Side-chain replacements in a minibinder against bacterial PurS

The target is PurS, a subunit of bacterial phosphoribosylformylglycinamidine synthase, an enzyme of purine biosynthesis.

Target sequence: MARVVVDVMLKPEILDPQGQAIAGACSRLGFEGIEQVRQGKRFEVEVEGAVDEAKLADVRRLAETLLANTVIEEYSVRVED

The site comprises a loop from E13 to D16, the helix that follows from P17 to R28, and a neighbouring hydrophobic patch formed by L10, V71 and I72. The binder has 87 residues.

Starting binder sequence: SKREKKFKAVLDHNVETMKELMAKEGVDKKETDKFVDKLYKANDNGDEEKVVEIIKDFIKDFEKNNGDEDVLDFLRTMRKSLKKVLQ

This is the structural model for those sequences.
Amino acid sequence: MARVVVDVMLKPEILDPQGQAIAGACSRLGFEGIEQVRQGKRFEVEVEGAVDEAKLADVRRLAETLLANTVIEEYSVRVED
Amino acid sequence: SKREKKFKAVLDHNVETMKELMAKEGVDKKETDKFVDKLYKANDNGDEEKVVEIIKDFIKDFEKNNGDEDVLDFLRTMRKSLKKVLQ
């Protein structure tokens, strides 16, 4: 079994309301020096067998169509054994 | 259009998180559902400026009624994010 990790984040130019709410809460709770919080999604994709180029292409297509909304999000893909 | 797709994508993304946050913070589900309905009716009519106005009005009323600060921070940023798409 091999694992492919897909990290999904809002594009830098898209404001993150949930992240801003967390940053505001940090200030109210007395955490100092927290200027910004941005959240993301991590997907751990377990695949059978070795991760070859065809499998990576499949996972990238999975990310593009199901895991990220590429109008407002960006993603990265890496293999993790 | 690309702007309309981007506006809707930002709206969709944040509405789902907003509903979860409002539920967590004890906002009445009927109030949340009514607000969401207003947003999508305005967006479906192509009135993106009205979407931003509806959020502004909700913030004002929610703040006046001592609404939760985490929900207020979320809504203020959501409004800014959508307004930025219109610029």
């Amino acid at each position: 079994m091999a694992r492919v990790v897909v990290d999904v984040m809002l594009k830098p130019e898209i404001l993150d309301p949930q992240g801003q709410a967390i940053a505001g809460a940090c200030s109210r709770l007395g955490f100092e020096g927290i200027e910004q919080v941005r959240q993301g999604k991590r997907f751990e994709v377990e695949v059978e067998g070795a991760v070859d180029e065809a499998k990576l292409a499949d996972v990238r297509r999975l990310a593009e169509t199901l895991l990220a909304n590429t109008v407002i999000e960006e993603y990265s893909v890496r293999v993790e054994d | 259009s690309k702007r309309e797709k981007k506006f809707k994508a930002v709206l969709d993304h944040n509405v789902e998180t907003m509903k979860e946050l409002m539920a967590k913070e004890g906002v009445d589900k009927k109030e949340t559902d009514k607000f969401v309905d207003k947003l999508y009716k305005a967006n479906d009519n192509g009135d993106e400026e009205k979407v931003v106005e509806i959020i502004k009005d909700f913030i004002k009323d929610f703040e006046k009624n001592n609404g939760d600060e985490d929900v207020l921070d979320f809504l203020r940023t959501m409004r800014k994010s959508l307004k930025k798409v219109l610029q």

Binder helix 1 lies against the hydrophobic patch and target P17 and Q18. Helix 4 runs along the target's loop and helix, where binder D70 and D73 form salt bridges with R28. All structures and binding effects described here are computed rather than measured. Each step alters the template, meaning the best design so far, and replacements always refer to binder residues.

Step 1. The predicted outcome of K6->L with T77->A, relative to the template, is a loss of binding. In helix 1, K6 rests on target V71, whereas leucine only grazes I14, V71 and I72. In helix 4, T77 packs against target L15, P17 and Q20, and the smaller alanine retains only P17. Elsewhere, binder K80 and S81 gain contacts with target L15, while E69 and K84 lose their hold on the target. Reduced packing is a plausible cause, but the two replacements are not separated here.

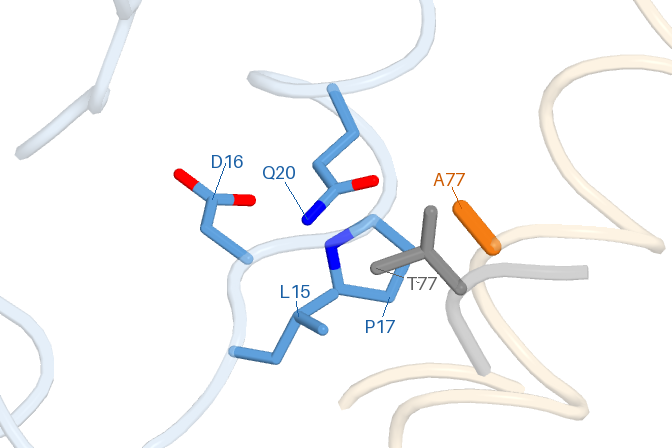
T77->A beside target L15, P17 and Q20, with the old side chain in gray, the new one in orange and target residues in blue. Here and below, any dashes link polar atoms that lie close in one sampled model; some don't hold up in repeat predictions, and the text doesn't count them.

Step 2. If the binder acquires A9->Y and N14->F, the complex is predicted to be far less stable. In the template, these helix 1 residues fit against the target, A9 on V71 and I72 and N14 on P17. The variant cannot be placed reliably, so its contacts are unknown. Two aromatic rings may be more than this close-fitting face can accommodate.

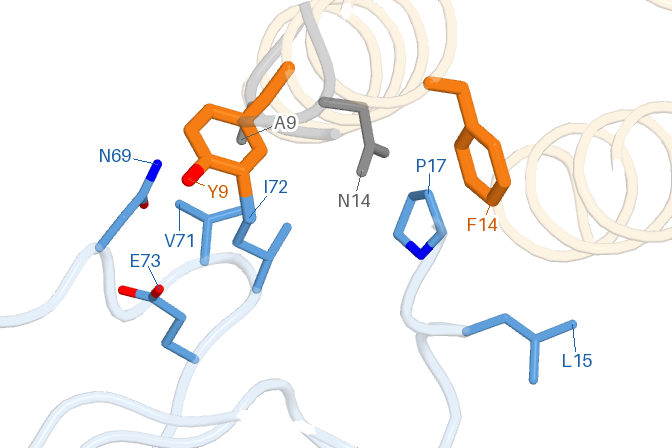
A9->Y and N14->F near target P17, V71 and I72.

Step 3. S81->N with K84->R amounts to a predicted upgrade in binding. Near the end of helix 4, S81 only packs on target L15, while asparagine both packs there and hydrogen-bonds to the backbone. Arginine gives up the hydrogen bond from K84 to the target E13 backbone and lies against L15 instead. Binder K80 also reaches L15, although T17 and M78 loosen their contacts. Closer enclosure of this leucine probably outweighs the losses. Both replacements enter the template.

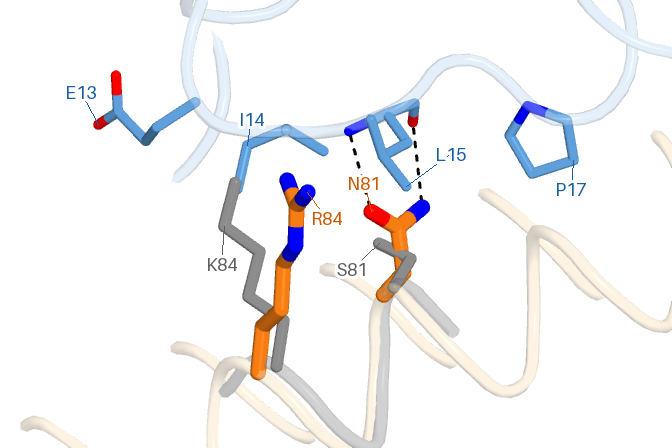
S81->N and K84->R beside target E13, I14 and L15.

Step 4. Relative to the template, H13->N with T77->A is predicted to make a much poorer binder. H13, in helix 1, spans target L10 and I72, but asparagine touches only I72. Alanine at 77 keeps target P17 and Q20 and loses L15. Both helices thus give up a hydrophobic contact, and either change could be responsible.

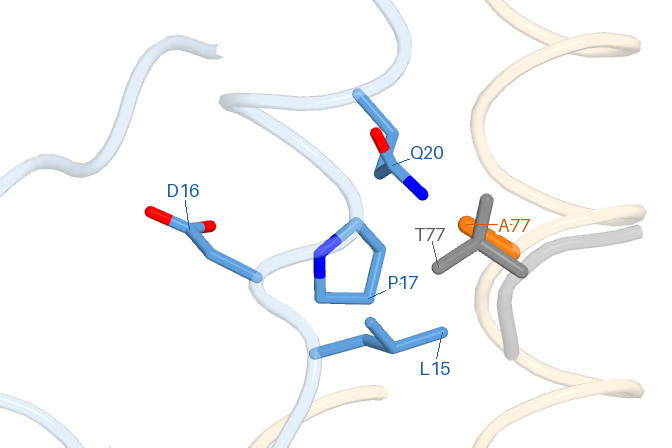
T77->A facing target L15, P17 and Q20.

Step 5. The variant carrying E16->G, N43->F and K80->E is predicted to bind more strongly than the template. Position 16 in helix 1 and position 43 in helix 2 make no lasting contact with the target before or after replacement. At 80, glutamate packs on target L15 as lysine did, presumably through its methylene groups. The contacts do not explain the gain, and no single replacement can be credited. All three are carried forward.

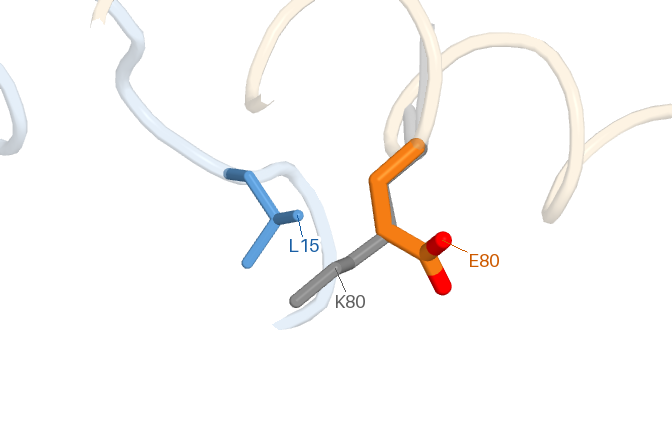
K80->E next to target L15.

Step 6. For T17->N, T77->A and E80->D together, the computed outcome is a large loss. In the template, T17 of helix 1 brushes target Q18, T77 covers L15, P17 and Q20, and E80 rests on L15. No dependable binding geometry emerges for the variant. Shortening two side chains around L15 may strip away its packing, and this is the third unfavorable combination containing T77->A.

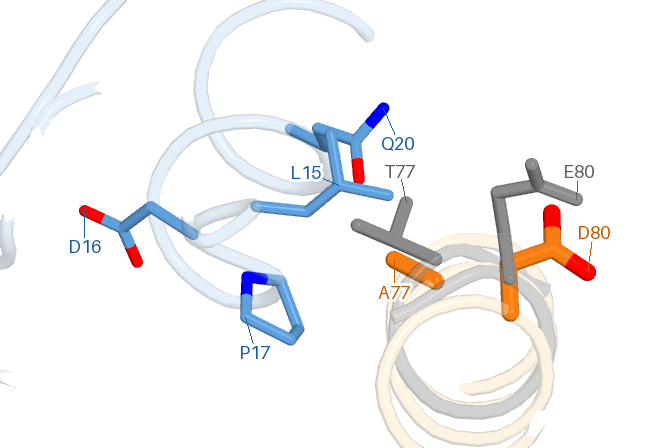
T77->A and E80->D near target L15, P17 and Q20.

Step 7. With V10->R in the binder, the modelled complex becomes much less stable. V10, in helix 1, lightly touches target I14 and I72, and the arginine variant has no reliable placement. A long, charged side chain is probably ill suited to the space beside two isoleucines, where it would shed water without an obvious partner.

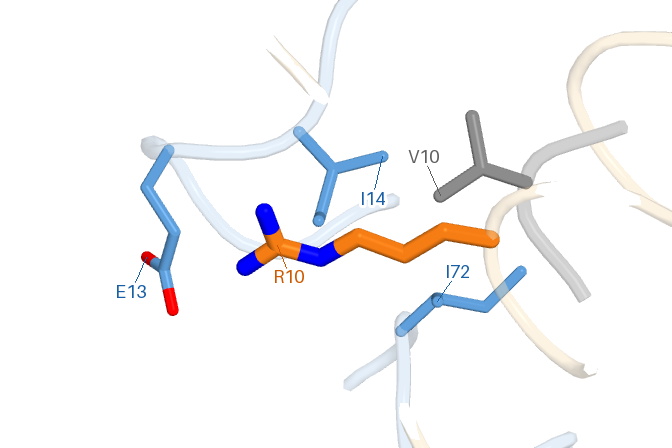
V10->R near target I14 and I72.

Step 8. E69->V can be regarded as neutral for predicted binding. This helix 4 glutamate packs on target R28 without forming a salt bridge, and valine does the same. Its charge appears dispensable, perhaps because binder D70 and D73 already pair with the arginine. The template keeps E69.

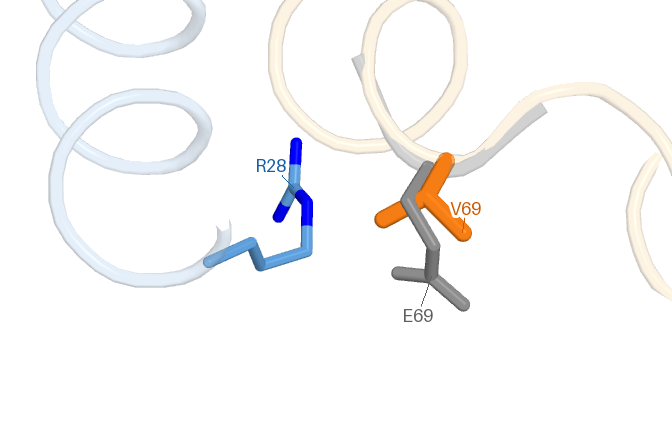
E69->V beside target R28.

Step 9. Compared with the template, V10->L gives a roughly equivalent binder in the prediction. Leucine turns the glancing contacts with target I14 and I72 into full packing, and binder T17 settles onto target Q18. The position evidently admits a somewhat larger hydrophobic residue where it did not admit arginine, but the added contact brings no clear benefit. V10 is retained.

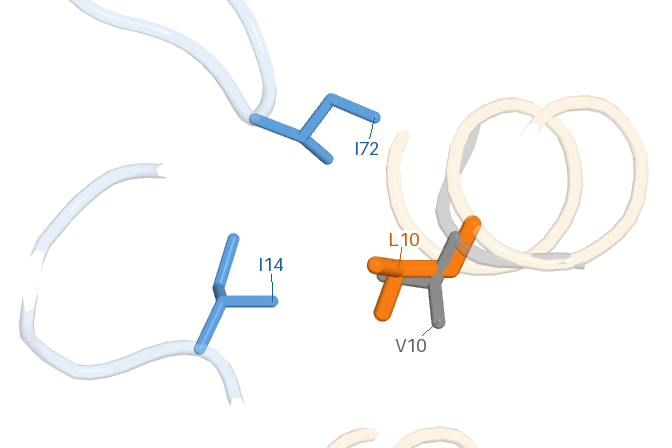
V10->L alongside target I14 and I72.

Step 10. The variant with A9->T, D73->A and F74->L is expected to bind far less strongly than the template. Its contacts cannot be assigned with confidence. In the template, A9 sits on target V71 and I72, D73 packs on A21 and pairs with R28, and F74 covers P17 and Q18. The replacements add a branched side chain in helix 1 and remove a charge and an aromatic ring from helix 4, any of which could account for the loss.

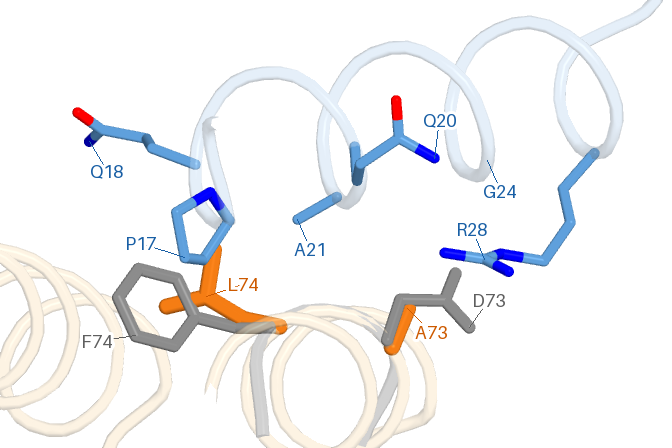
D73->A and F74->L, with the variant superposed on the template's pose, near target P17, Q18, A21 and R28.

Step 11. The predicted result of K6->A, N81->R and R84->G is a large loss of binding. The variant lacks a well-defined position on the target. Truncating K6 and R84 removes side chains that pack on target V71 and L15, and arginine may be too long to reproduce the hydrogen bond from N81 to the L15 backbone. Glycine could also weaken the end of helix 4.

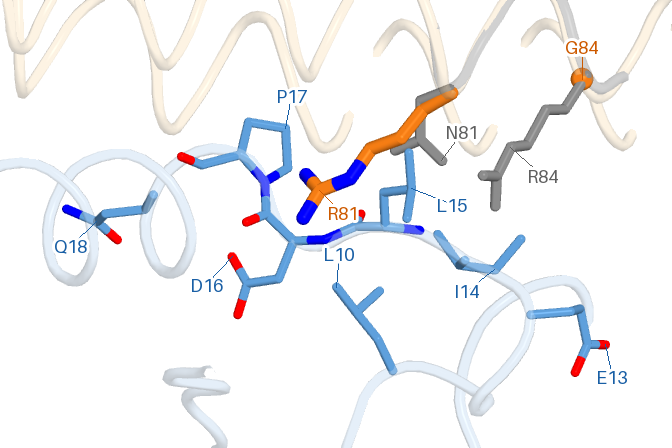
N81->R and R84->G, overlaid on the template's pose, near target E13, I14 and L15.

Step 12. Once the binder acquires T17->E, the complex is computed to be more stable. Threonine makes only marginal contact with target Q18, whereas the longer glutamate packs on it and reaches target Q39 to form a hydrogen bond. The carboxylate also approaches the like-charged target D16, but the new interactions apparently outweigh that repulsion. The gain belongs to this single replacement, which joins the template.

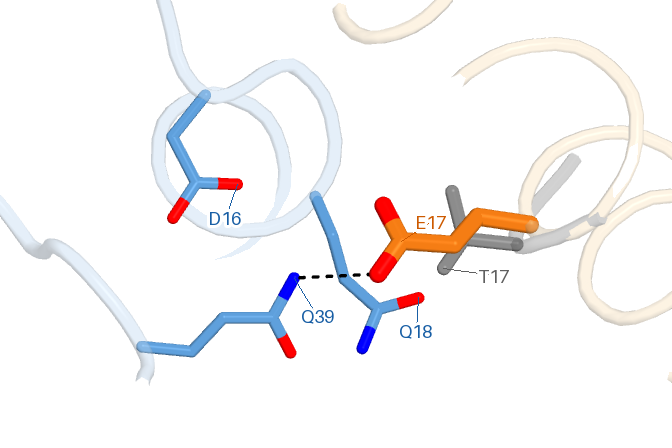
T17->E among target D16, Q18 and Q39.

Step 13. Together, F74->W, N81->I and R84->L represent a severe downgrade in predicted binding. No trustworthy arrangement of the complex is obtained. Tryptophan may crowd target P17 and Q18, where F74 packs. Isoleucine and leucine might seem good partners for target L15, which N81 and R84 both contact, but isoleucine cannot supply the side-chain hydrogen bond that N81 makes to its backbone.

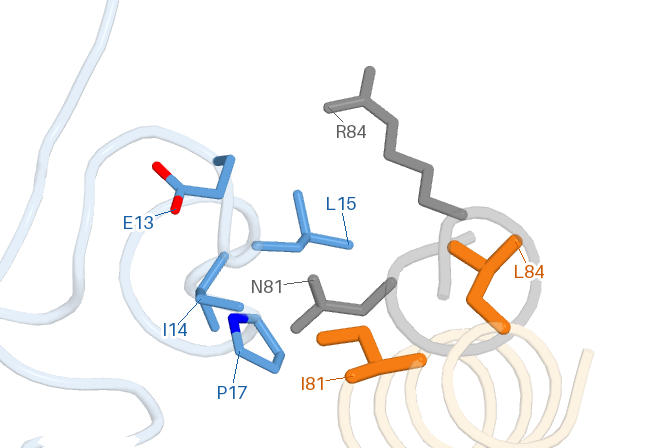
N81->I and R84->L near target I14, L15 and P17.

Step 14. Against the template, T77->Y with N81->F yields a far weaker binder by prediction. The new contacts are uncertain because the variant has no settled placement. T77 fits among target L15, P17 and Q20, and N81, one helical turn away, bonds to the L15 backbone. Two large rings here probably hold helix 4 off the target, and phenylalanine also forfeits the hydrogen bond.

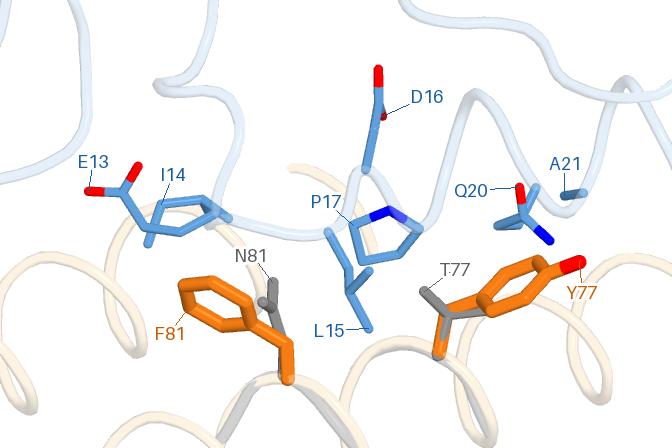
T77->Y and N81->F, superposed on the template's pose, near target L15, P17 and Q20.

Step 15. The H13->N variant is predicted to bind about as strongly as the template. As in step 4, asparagine keeps target I72 and loses L10, so the latter contact seems to matter little. This points to T77->A as the likelier cause of that earlier loss, although the template has changed since. H13 stays.

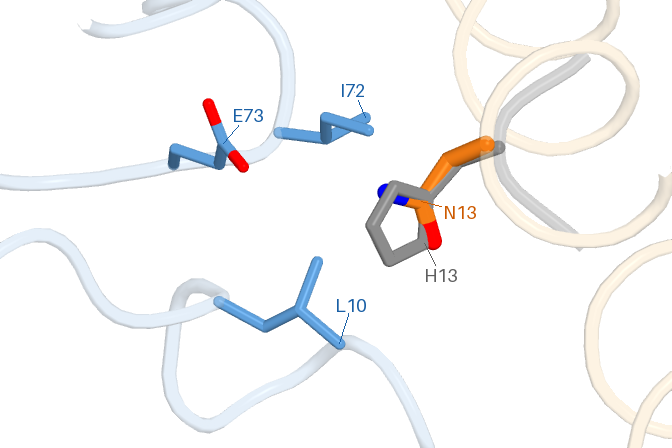
H13->N beside target L10 and I72.

Step 16. For K6->M, N14->V and N81->L, the modelled outcome is a large loss. Methionine still packs on target V71 and valine on P17. Leucine packs on target I14 and L15 but lacks the backbone hydrogen bond, and binder A9 slips off target I72. Every variant that replaces N81 fares badly, suggesting that its hydrogen bond matters, though each carries other replacements too.

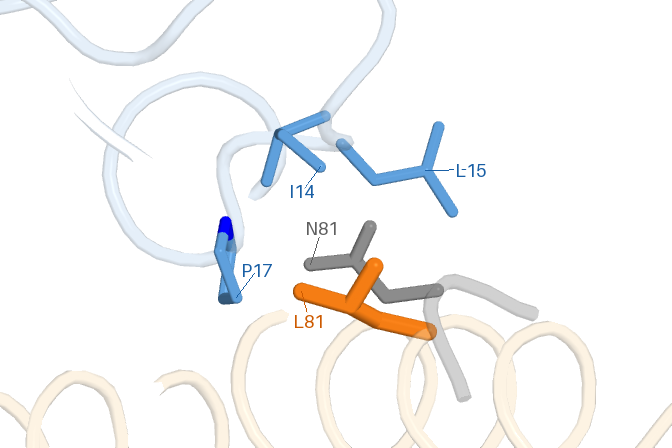
N81->L next to target I14, L15 and P17.

Step 17. With K6->L alone, the complex is expected to be about as stable as before. Leucine packs on target V71 just as lysine does, suggesting that the contact depends on the hydrocarbon chain rather than the charge. Allowing for the different template, this also implicates T77->A in the loss at step 1. K6 is kept.

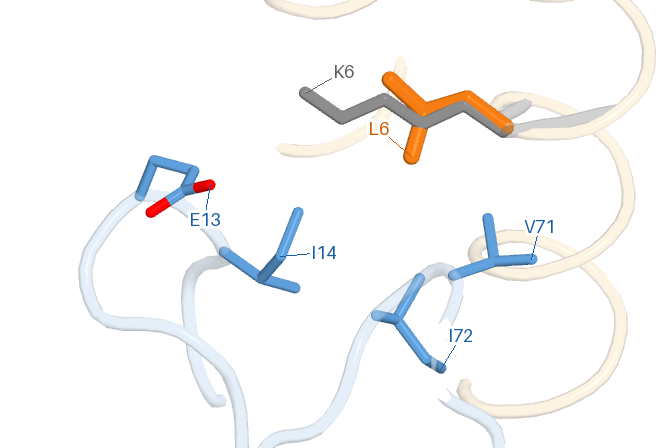
K6->L near target I14, V71 and I72.

The best design is the template from step 12, which carries E16->G, T17->E, N43->F, K80->E, S81->N and K84->R. It is predicted to bind far better than the starting design, with a confidently modelled interface.

Final binder sequence: SKREKKFKAVLDHNVGEMKELMAKEGVDKKETDKFVDKLYKAFDNGDEEKVVEIIKDFIKDFEKNNGDEDVLDFLRTMRENLKRVLQ

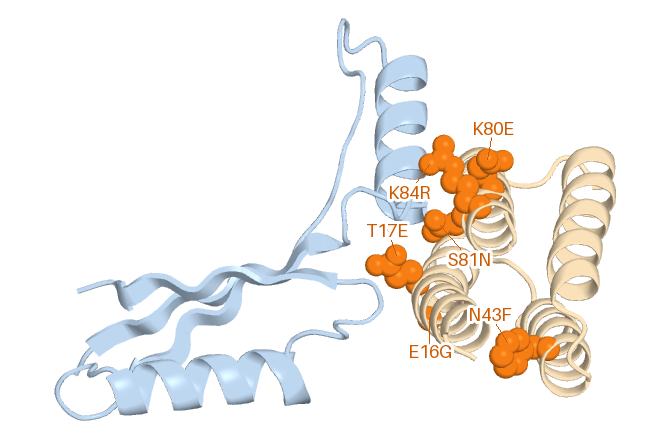
The final complex, with the target in pale blue, the binder in pale orange and side chains that differ from the start as orange spheres.

On helix 4, the predictions favor close packing around target L15 and P17, supported by polar contacts. Binder position 77 appears to suit threonine, since combinations with alanine or tyrosine all lose ground. Asparagine at 81 bonds to the L15 backbone, and the long side chains of E80 and R84 lie against that leucine. F74 covers target P17 and Q18, while D70 and D73 pair with R28. These three are best preserved, although none is tested alone.

On helix 1, the predictions favor glutamate at 17, which reaches target Q18 and Q39, and an uncharged aliphatic residue at 10. Compact residues at 9 and 14 appear the safer choice against target V71, I72 and P17. There is latitude for leucine at 6 and asparagine at 13, as for valine at 69 on helix 4. The changes to avoid are arginine at 10 and, on the evidence of combined replacements, added aromatic bulk at 9, 14, 77 or 81, truncation of T77, and trading the N81 hydrogen bond for hydrophobic contact.